# A minibinder interface on the FCP1 homology domain of Nem1

The target is the FCP1 homology domain of nuclear envelope morphology protein 1 (Nem1) from Schizosaccharomyces pombe: SKLPRKTLVLDLDETLIHSVSRGSRTTSGQPIEVHVPGEHPILYYIHKRPHLDYFLSNVSQWFRLILFTASVQPYADPIIDYLERDKKIFAKRYYRQHCALVDSSFVKDISICNIHLSRIMIIDNSPASYNAHKENAIPIEGWISDPSDVDLLNLLSFLHAL

The starting design is a minibinder of 63 residues: MNAEEINQLEAKLGLTAEEMFKIRFRAVQLAREKGIDDPDPEEFEYYLAKAFEEFVKENGLSA

A model of the two together, with the target as the first chain:
Amino acid sequence: SKLPRKTLVLDLDETLIHSVSRGSRTTSGQPIEVHVPGEHPILYYIHKRPHLDYFLSNVSQWFRLILFTASVQPYADPIIDYLERDKKIFAKRYYRQHCALVDSSFVKDISICNIHLSRIMIIDNSPASYNAHKENAIPIEGWISDPSDVDLLNLLSFLHAL
Amino acid sequence: MNAEEINQLEAKLGLTAEEMFKIRFRAVQLAREKGIDDPDPEEFEYYLAKAFEEFVKENGLSA
């Protein structure tokens, strides 16, 4: 039988999307309500990094995908649900509580994602996030709004060859 | 004990990054010993608590 797919761990904010709760572009982006229990809902406007859907459609065929964010679950889940509105994409979701808090930085210990560390890669815009396993990291520049960004697209040939 | 409380206790006890990673790795091992080869996040949190308790006991710590 075939070997199981390798695991690709993806950061959320400034890697796949950028969100604003109040901003100059409130009529653009996908409005998404965030409900922290016991608090009033907050409306966020989500902007997808250019080529995101195409990127996800390809890498989901090549890898078992895991979303690993340093943000809290009530914020992240509505956004991830939106990305998965047409089909399930991520096998698992890890949040802030699953990070190790090292010297005030949230470190994503990706070894929890697959017992075979050699079969895991992480894409994250923050070096602090992958500090535990730098040789397994694929750094990416953080994205906020540049519509000409092609960083996700440029990664595809490398990811396919893994 | 939940994962947020464990993070707080790890900081309070002054655990090193290496110790924190060891605890998380042990959590996955404990899950596998129970036949859970690929724990979901809730299963991971359960075994994280077990691994943390084990670590505290083995190292003579009090929390």

The site centres on the target segment from Lys92 to Val102, where two stretches of strand flank a short helix bearing Gln97 and His98. Target Ile112 and Ile115 add a hydrophobic patch, while Arg64 and Lys92 supply positive charge. The binder meets this surface with three helices and the loop between helices 2 and 3.

All structures and binding outcomes described here are computed, and none is measured. Each design is made from, and compared with, the parent sequence, meaning the best sequence up to that point. Mutations always refer to the binder.

## The Ala100 strand and the charged loop

With p.Glu4Asp + p.Met20Glu, the binder is predicted to hold the target far less firmly. In the parent sequence, Glu4 of helix 1 only grazes target Gln97, while Met20 of helix 2 rests against target Ala100. The variant has no reliable placement on the target, so its contacts cannot be read. A carboxylate may be a poor neighbour for the alanine methyl group, although the effects of the two mutations are not separated.

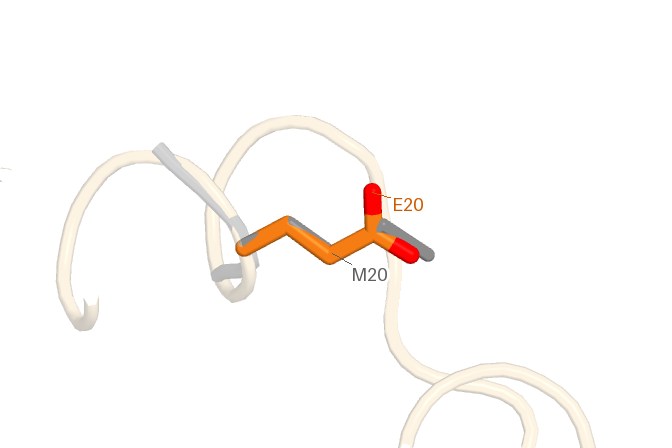
The p.Met20Glu mutation, with the old binder laid onto the new pose, the old side chain in gray and the new in orange; target residues, blue in these close-ups, are here too distant to be drawn. Only one of the repeated predictions is pictured each time, with dashes for its possible hydrogen bonds; some don't hold up in repeat predictions, and the text doesn't count them.

The p.Met20Glu + p.Arg32Glu variant is modelled to engage the target far less strongly than the parent sequence does. It replaces both the methionine on target Ala100 and the helix 2 arginine lying against target Ile115, and no dependable binding mode emerges. Glutamate offers less aliphatic surface than either. The recurrence of Glu20 casts suspicion on an acid at that position, without clearing Glu32.

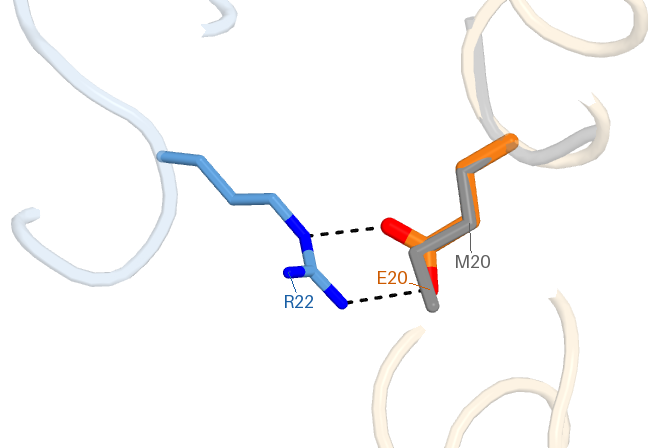
The p.Met20Glu mutation and target Arg22, with the old binder superposed on the new pose.

Under p.Asp38Trp + p.Pro41Val, predicted affinity for the target falls steeply. In the parent sequence, loop residue Asp38 forms salt bridges with target Arg64 and Lys92, and Pro41 of helix 3 sits against target Tyr94. Tryptophan cannot supply the negative charge, and valine lacks the ring that restrains the proline backbone. Either change could explain why the variant's position on the target is uncertain.

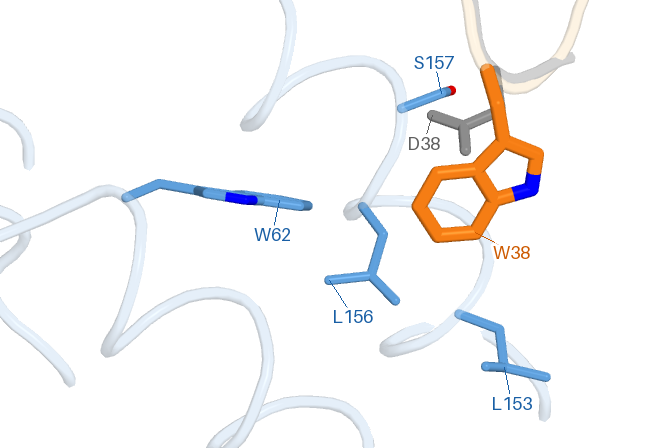
The p.Asp38Trp mutation with target Trp62, Leu153, Leu156 and Ser157, the old binder overlaid on the new pose.

Owing to p.Ala3Leu + p.Met20Ile, the modelled complex weakens greatly. Binder Ala3, in helix 1, originally touches target Gln97, and binder Met20 covers target Ala100; the variant yields no trustworthy arrangement for comparison. Both replacements are hydrophobic, so shape may be the difficulty. Leucine needs more room than alanine, and isoleucine branches near the backbone where methionine is slender and flexible.

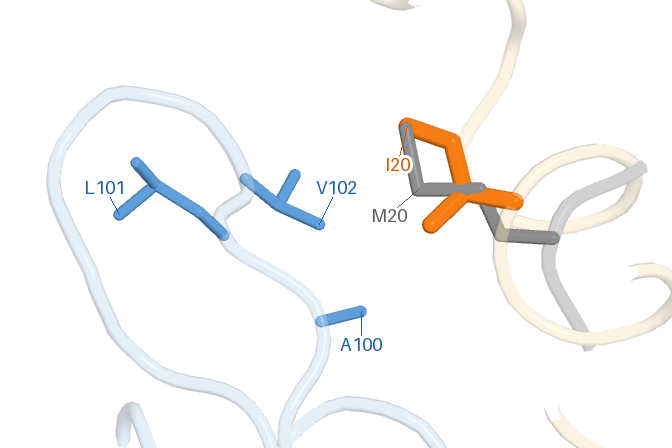
The p.Met20Ile mutation beside target Ala100, Leu101 and Val102.

The computed reading of p.Met20Lys + p.Val56Leu is a probable gain in affinity, and this design becomes the parent sequence. Binder residue 20 exchanges its packing against target Ala100 for a hydrogen bond to the backbone of target Leu101. Binder Asn7 also gains a bond to that backbone, and binder Phe21 reaches target Val102. Residue 56, in helix 3, makes no lasting contact in either form.

Lysine is unbranched like methionine but ends in a hydrogen bond donor, which would suit an exposed strand carbonyl. This is a plausible explanation, though a contribution from Leu56 cannot be excluded.

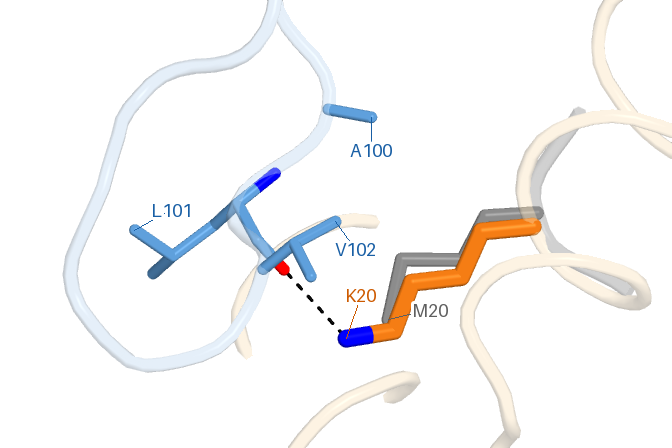
The p.Met20Lys mutation beside target Ala100, Leu101 and Val102.

## The loop backbone and the isoleucine patch

With p.Ala11Val + p.Pro39Ile, the binder is predicted to hold the target more firmly, and both mutations are carried forward. In helix 1, Ala11 has no persistent partner, whereas the larger Val11 meets target Leu101. In the loop, Ile39 keeps the backbone hydrogen bond that Pro39 makes to target Lys92 and adds one to target Tyr94. The backbone of binder Asp38 also bonds to target Lys92. Unlike proline, isoleucine has an amide hydrogen to donate, so the gain may reflect backbone pairing, the added hydrophobic contact, or both.

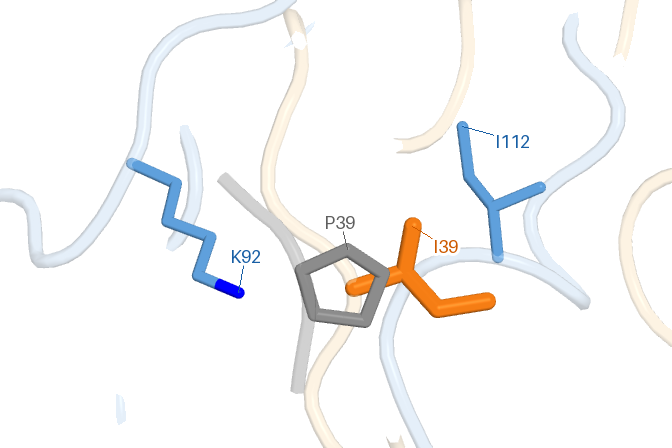
The p.Pro39Ile mutation with target Lys92 and Ile112.

The p.Ile39Pro + p.Glu42Asp variant is expected to engage the target about as strongly as the parent sequence, which is retained. Restoring proline removes the bond to target Tyr94, while residue 42 of helix 3 has no stable contact before or after. The binder shifts, losing the links from its Asn7, Arg32 and Asp38 to target Cys99, Ile115 and Arg64, respectively. In exchange, its Phe25, Asp38 and Pro41 settle against target Ser111, Lys92 and Tyr95. These contacts may offset the losses, and Ile39 appears dispensable in this background, which still contains Val11.

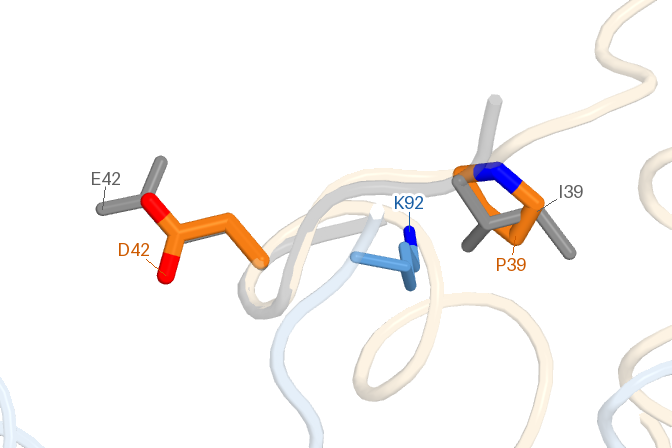
The p.Ile39Pro + p.Glu42Asp mutations and target Lys92, with the old binder laid onto the new pose.

Under p.Arg32Val + p.Phe44Thr, computed affinity drops sharply. In the parent sequence, Arg32 lies along target Ile115, and Phe44 of helix 3 packs against target His98 and Ile112. The variant cannot be placed with confidence. Its shorter, branched side chains probably leave the isoleucine patch poorly covered, but the share of each mutation is unknown.

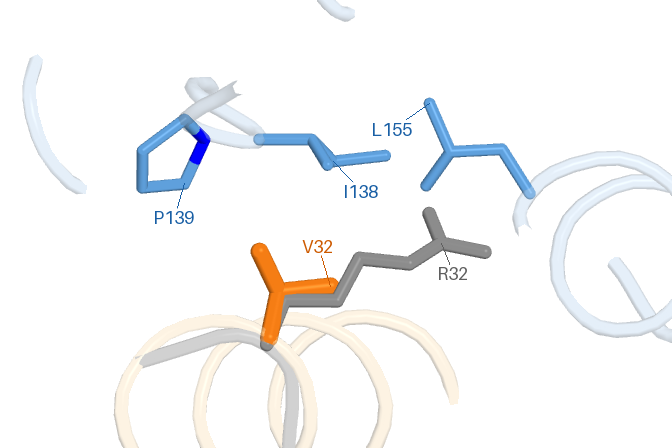
The p.Arg32Val mutation with target Ile138, Pro139 and Leu155, the old binder superposed on the new pose.

Owing to p.Lys20Val + p.Asp37Phe, the predicted complex weakens severely. The parent sequence uses Lys20 to bond to the target Leu101 backbone and loop residue Asp37 to touch target Ile115, whereas the variant has no well-defined binding mode. A valine side chain cannot donate that hydrogen bond. Phenylalanine might seem a good partner for isoleucine, but it either fits the loop poorly or fails to compensate for the change at position 20.

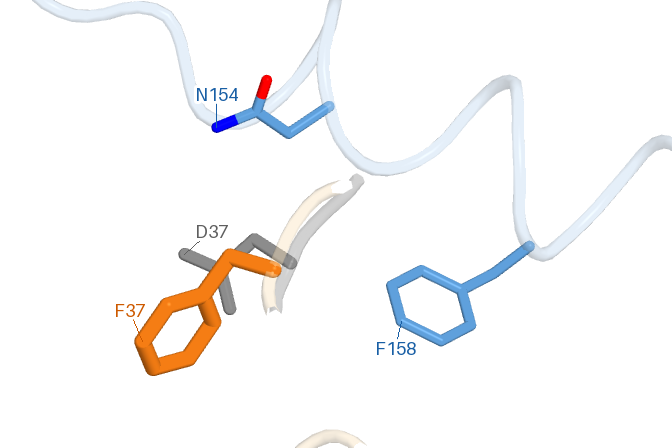
The p.Asp37Phe mutation with target Asn154 and Phe158, the old binder overlaid on the new pose.

## The helical surfaces around the interface

For p.Ile6Val + p.Lys34Glu, the prediction reads as a probable slight gain in affinity, and the pair enters the parent sequence. Neither position 6 in helix 1 nor position 34 in helix 2 keeps steady contact with the target, before or after mutation. The contacts therefore do not explain this small improvement.

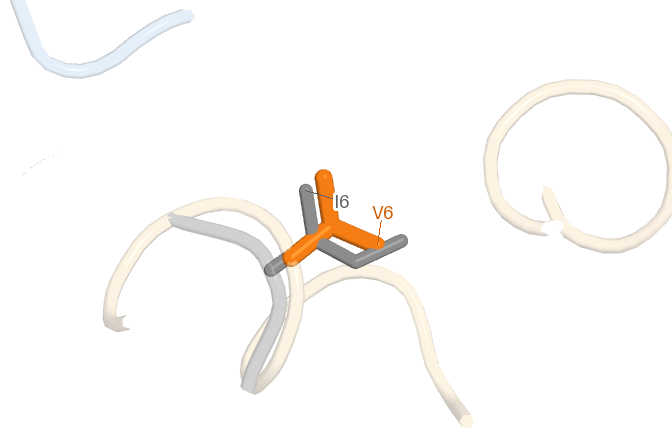
The p.Ile6Val mutation, with no target residue near enough to be drawn.

With p.Phe25Lys + p.Gln29Glu, the binder is modelled to hold the target about as firmly, and the parent sequence stands. Neither helix 2 position has a regular partner beforehand; afterwards Lys25 merely brushes target Asp109, and Glu29 remains free. Elsewhere, binder Arg32 bonds to the backbone of target Ser111 and binder Asp40 forms a salt bridge with target Lys92, but binder Val28 leaves target Ile112. The new polar contacts may simply balance the lost packing.

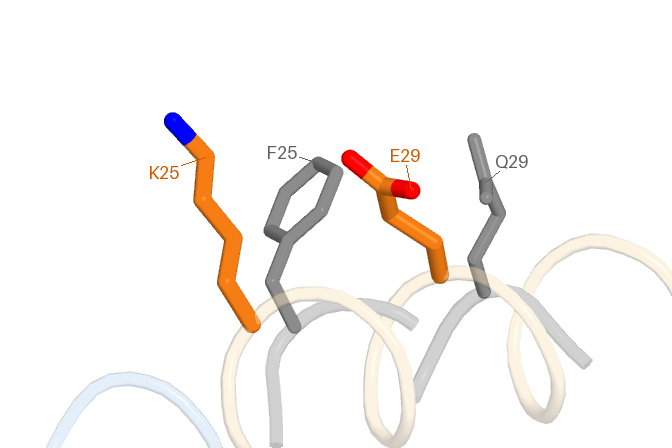
The p.Phe25Lys + p.Gln29Glu mutations, with no target residue close enough to appear.

The p.Ala49Pro variant is predicted to engage the target slightly more strongly than the parent sequence, and replaces it. Residue 49 of helix 3 has no sustained target contact in either form. However, binder Phe21 regains the contact with target Asp109 seen in the starting design, and binder Phe25 now meets target Ile115. Proline usually disturbs a helix, and here a small distortion may adjust how helix 2 presents its aromatic rings.

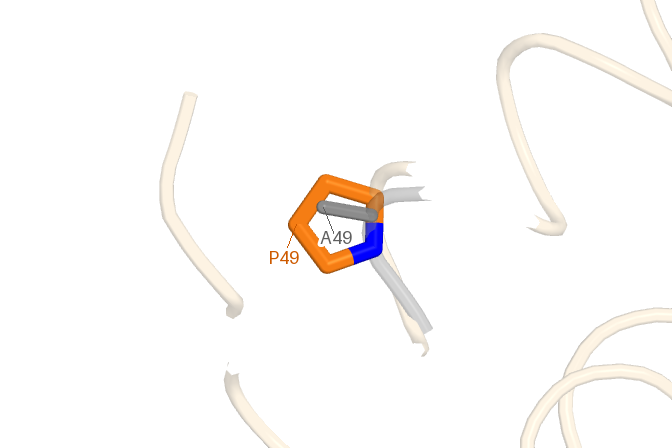
The p.Ala49Pro mutation, with no target residue within drawing distance.

## The helix 2 aromatics and the His98 helix

Under p.Phe21Leu + p.Ile39Pro, expected affinity goes down by a large margin. In the parent sequence, Phe21 nestles among target Ala100, Val102, Val107, Asp109 and Ala132, while the Ile39 backbone bonds to target Lys92 and Tyr94. No credible placement is found for the variant. Because Pro39 is tolerated in earlier backgrounds, the likelier cause is that leucine cannot fill the space of the aromatic ring, although that mutation is not tested alone.

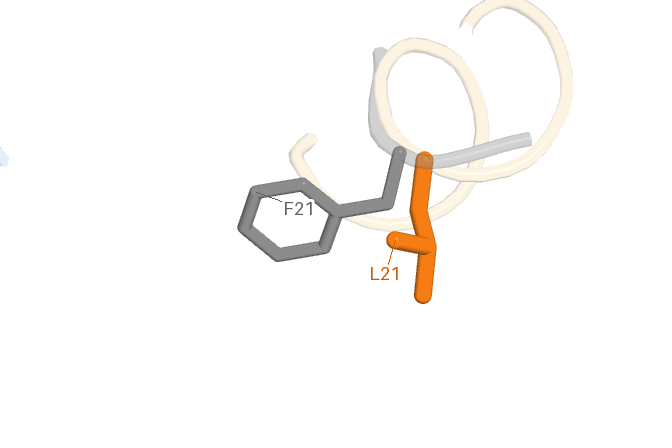
The p.Phe21Leu mutation, with the old binder laid onto the new pose and no target residue near enough to show.

Owing to p.Phe25Ile + p.Glu45Asn, the computed complex weakens greatly. Binder residue 25 moves from target Ile115 to Ser111. In helix 3, Glu45 hydrogen bonds to target Gln97 and His98 and packs against the histidine, whereas the shorter, neutral Asn45 keeps only the His98 bond. Binder Asn7 and Phe21 also lose their packing against target Leu101 and Ala100, respectively, and binder Ile39 loses its bond to target Tyr94. Together, the mutations appear to loosen the interface well beyond their own positions.

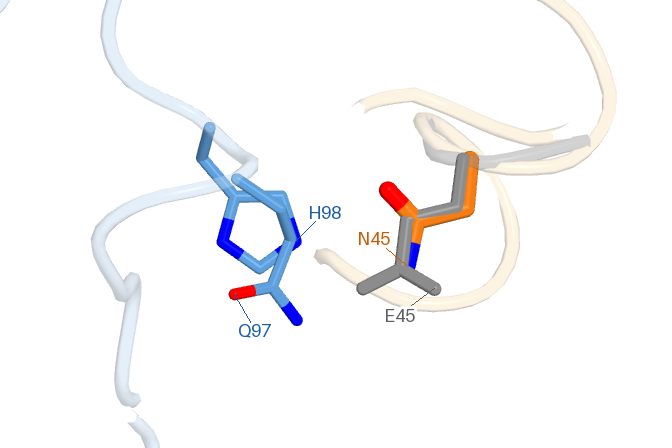
The p.Glu45Asn mutation with target Gln97 and His98.

## The interface as a whole

The best design overall carries p.Ile6Val + p.Ala11Val + p.Met20Lys + p.Lys34Glu + p.Pro39Ile + p.Ala49Pro + p.Val56Leu. It is predicted to bind far better than the starting design, and its interface is modelled with confidence.

Its sequence is: MNAEEVNQLEVKLGLTAEEKFKIRFRAVQLAREEGIDDIDPEEFEYYLPKAFEEFLKENGLSA

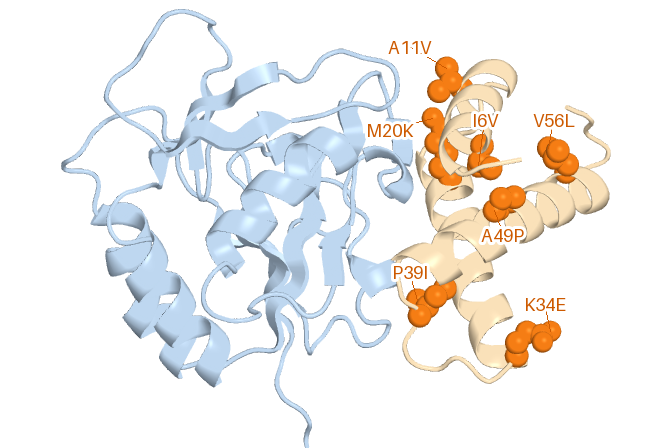
The final complex, with the target in pale blue, the binder in pale orange and side chains that differ from the start as orange spheres.

Along target Cys99 to Val102, the predictions favor a binder that combines hydrogen bonds to the target backbone with close packing. Binder Asn7 and a long donor, Lys20, supply the bonds, while the compact Val11 and aromatic Phe21 supply hydrophobic surface. In the binder loop, they favor an acid at position 38 facing target Arg64 and Lys92, and a backbone bond from position 39 to that lysine, which isoleucine and proline both provide. Binder Phe25, Val28, Arg32 and Phe44 cover the target's isoleucine patch with aromatic or aliphatic surface, and binder Glu45 has the reach to bond with target Gln97 and His98.

The changes to avoid are inferred from paired mutations, so each remains provisional. The predictions disfavor glutamate, isoleucine or valine at binder position 20, added bulk at positions 3, 37 and 38, valine in place of Pro41, isoleucine in place of Phe25, and smaller side chains at positions 21, 32, 44 and 45.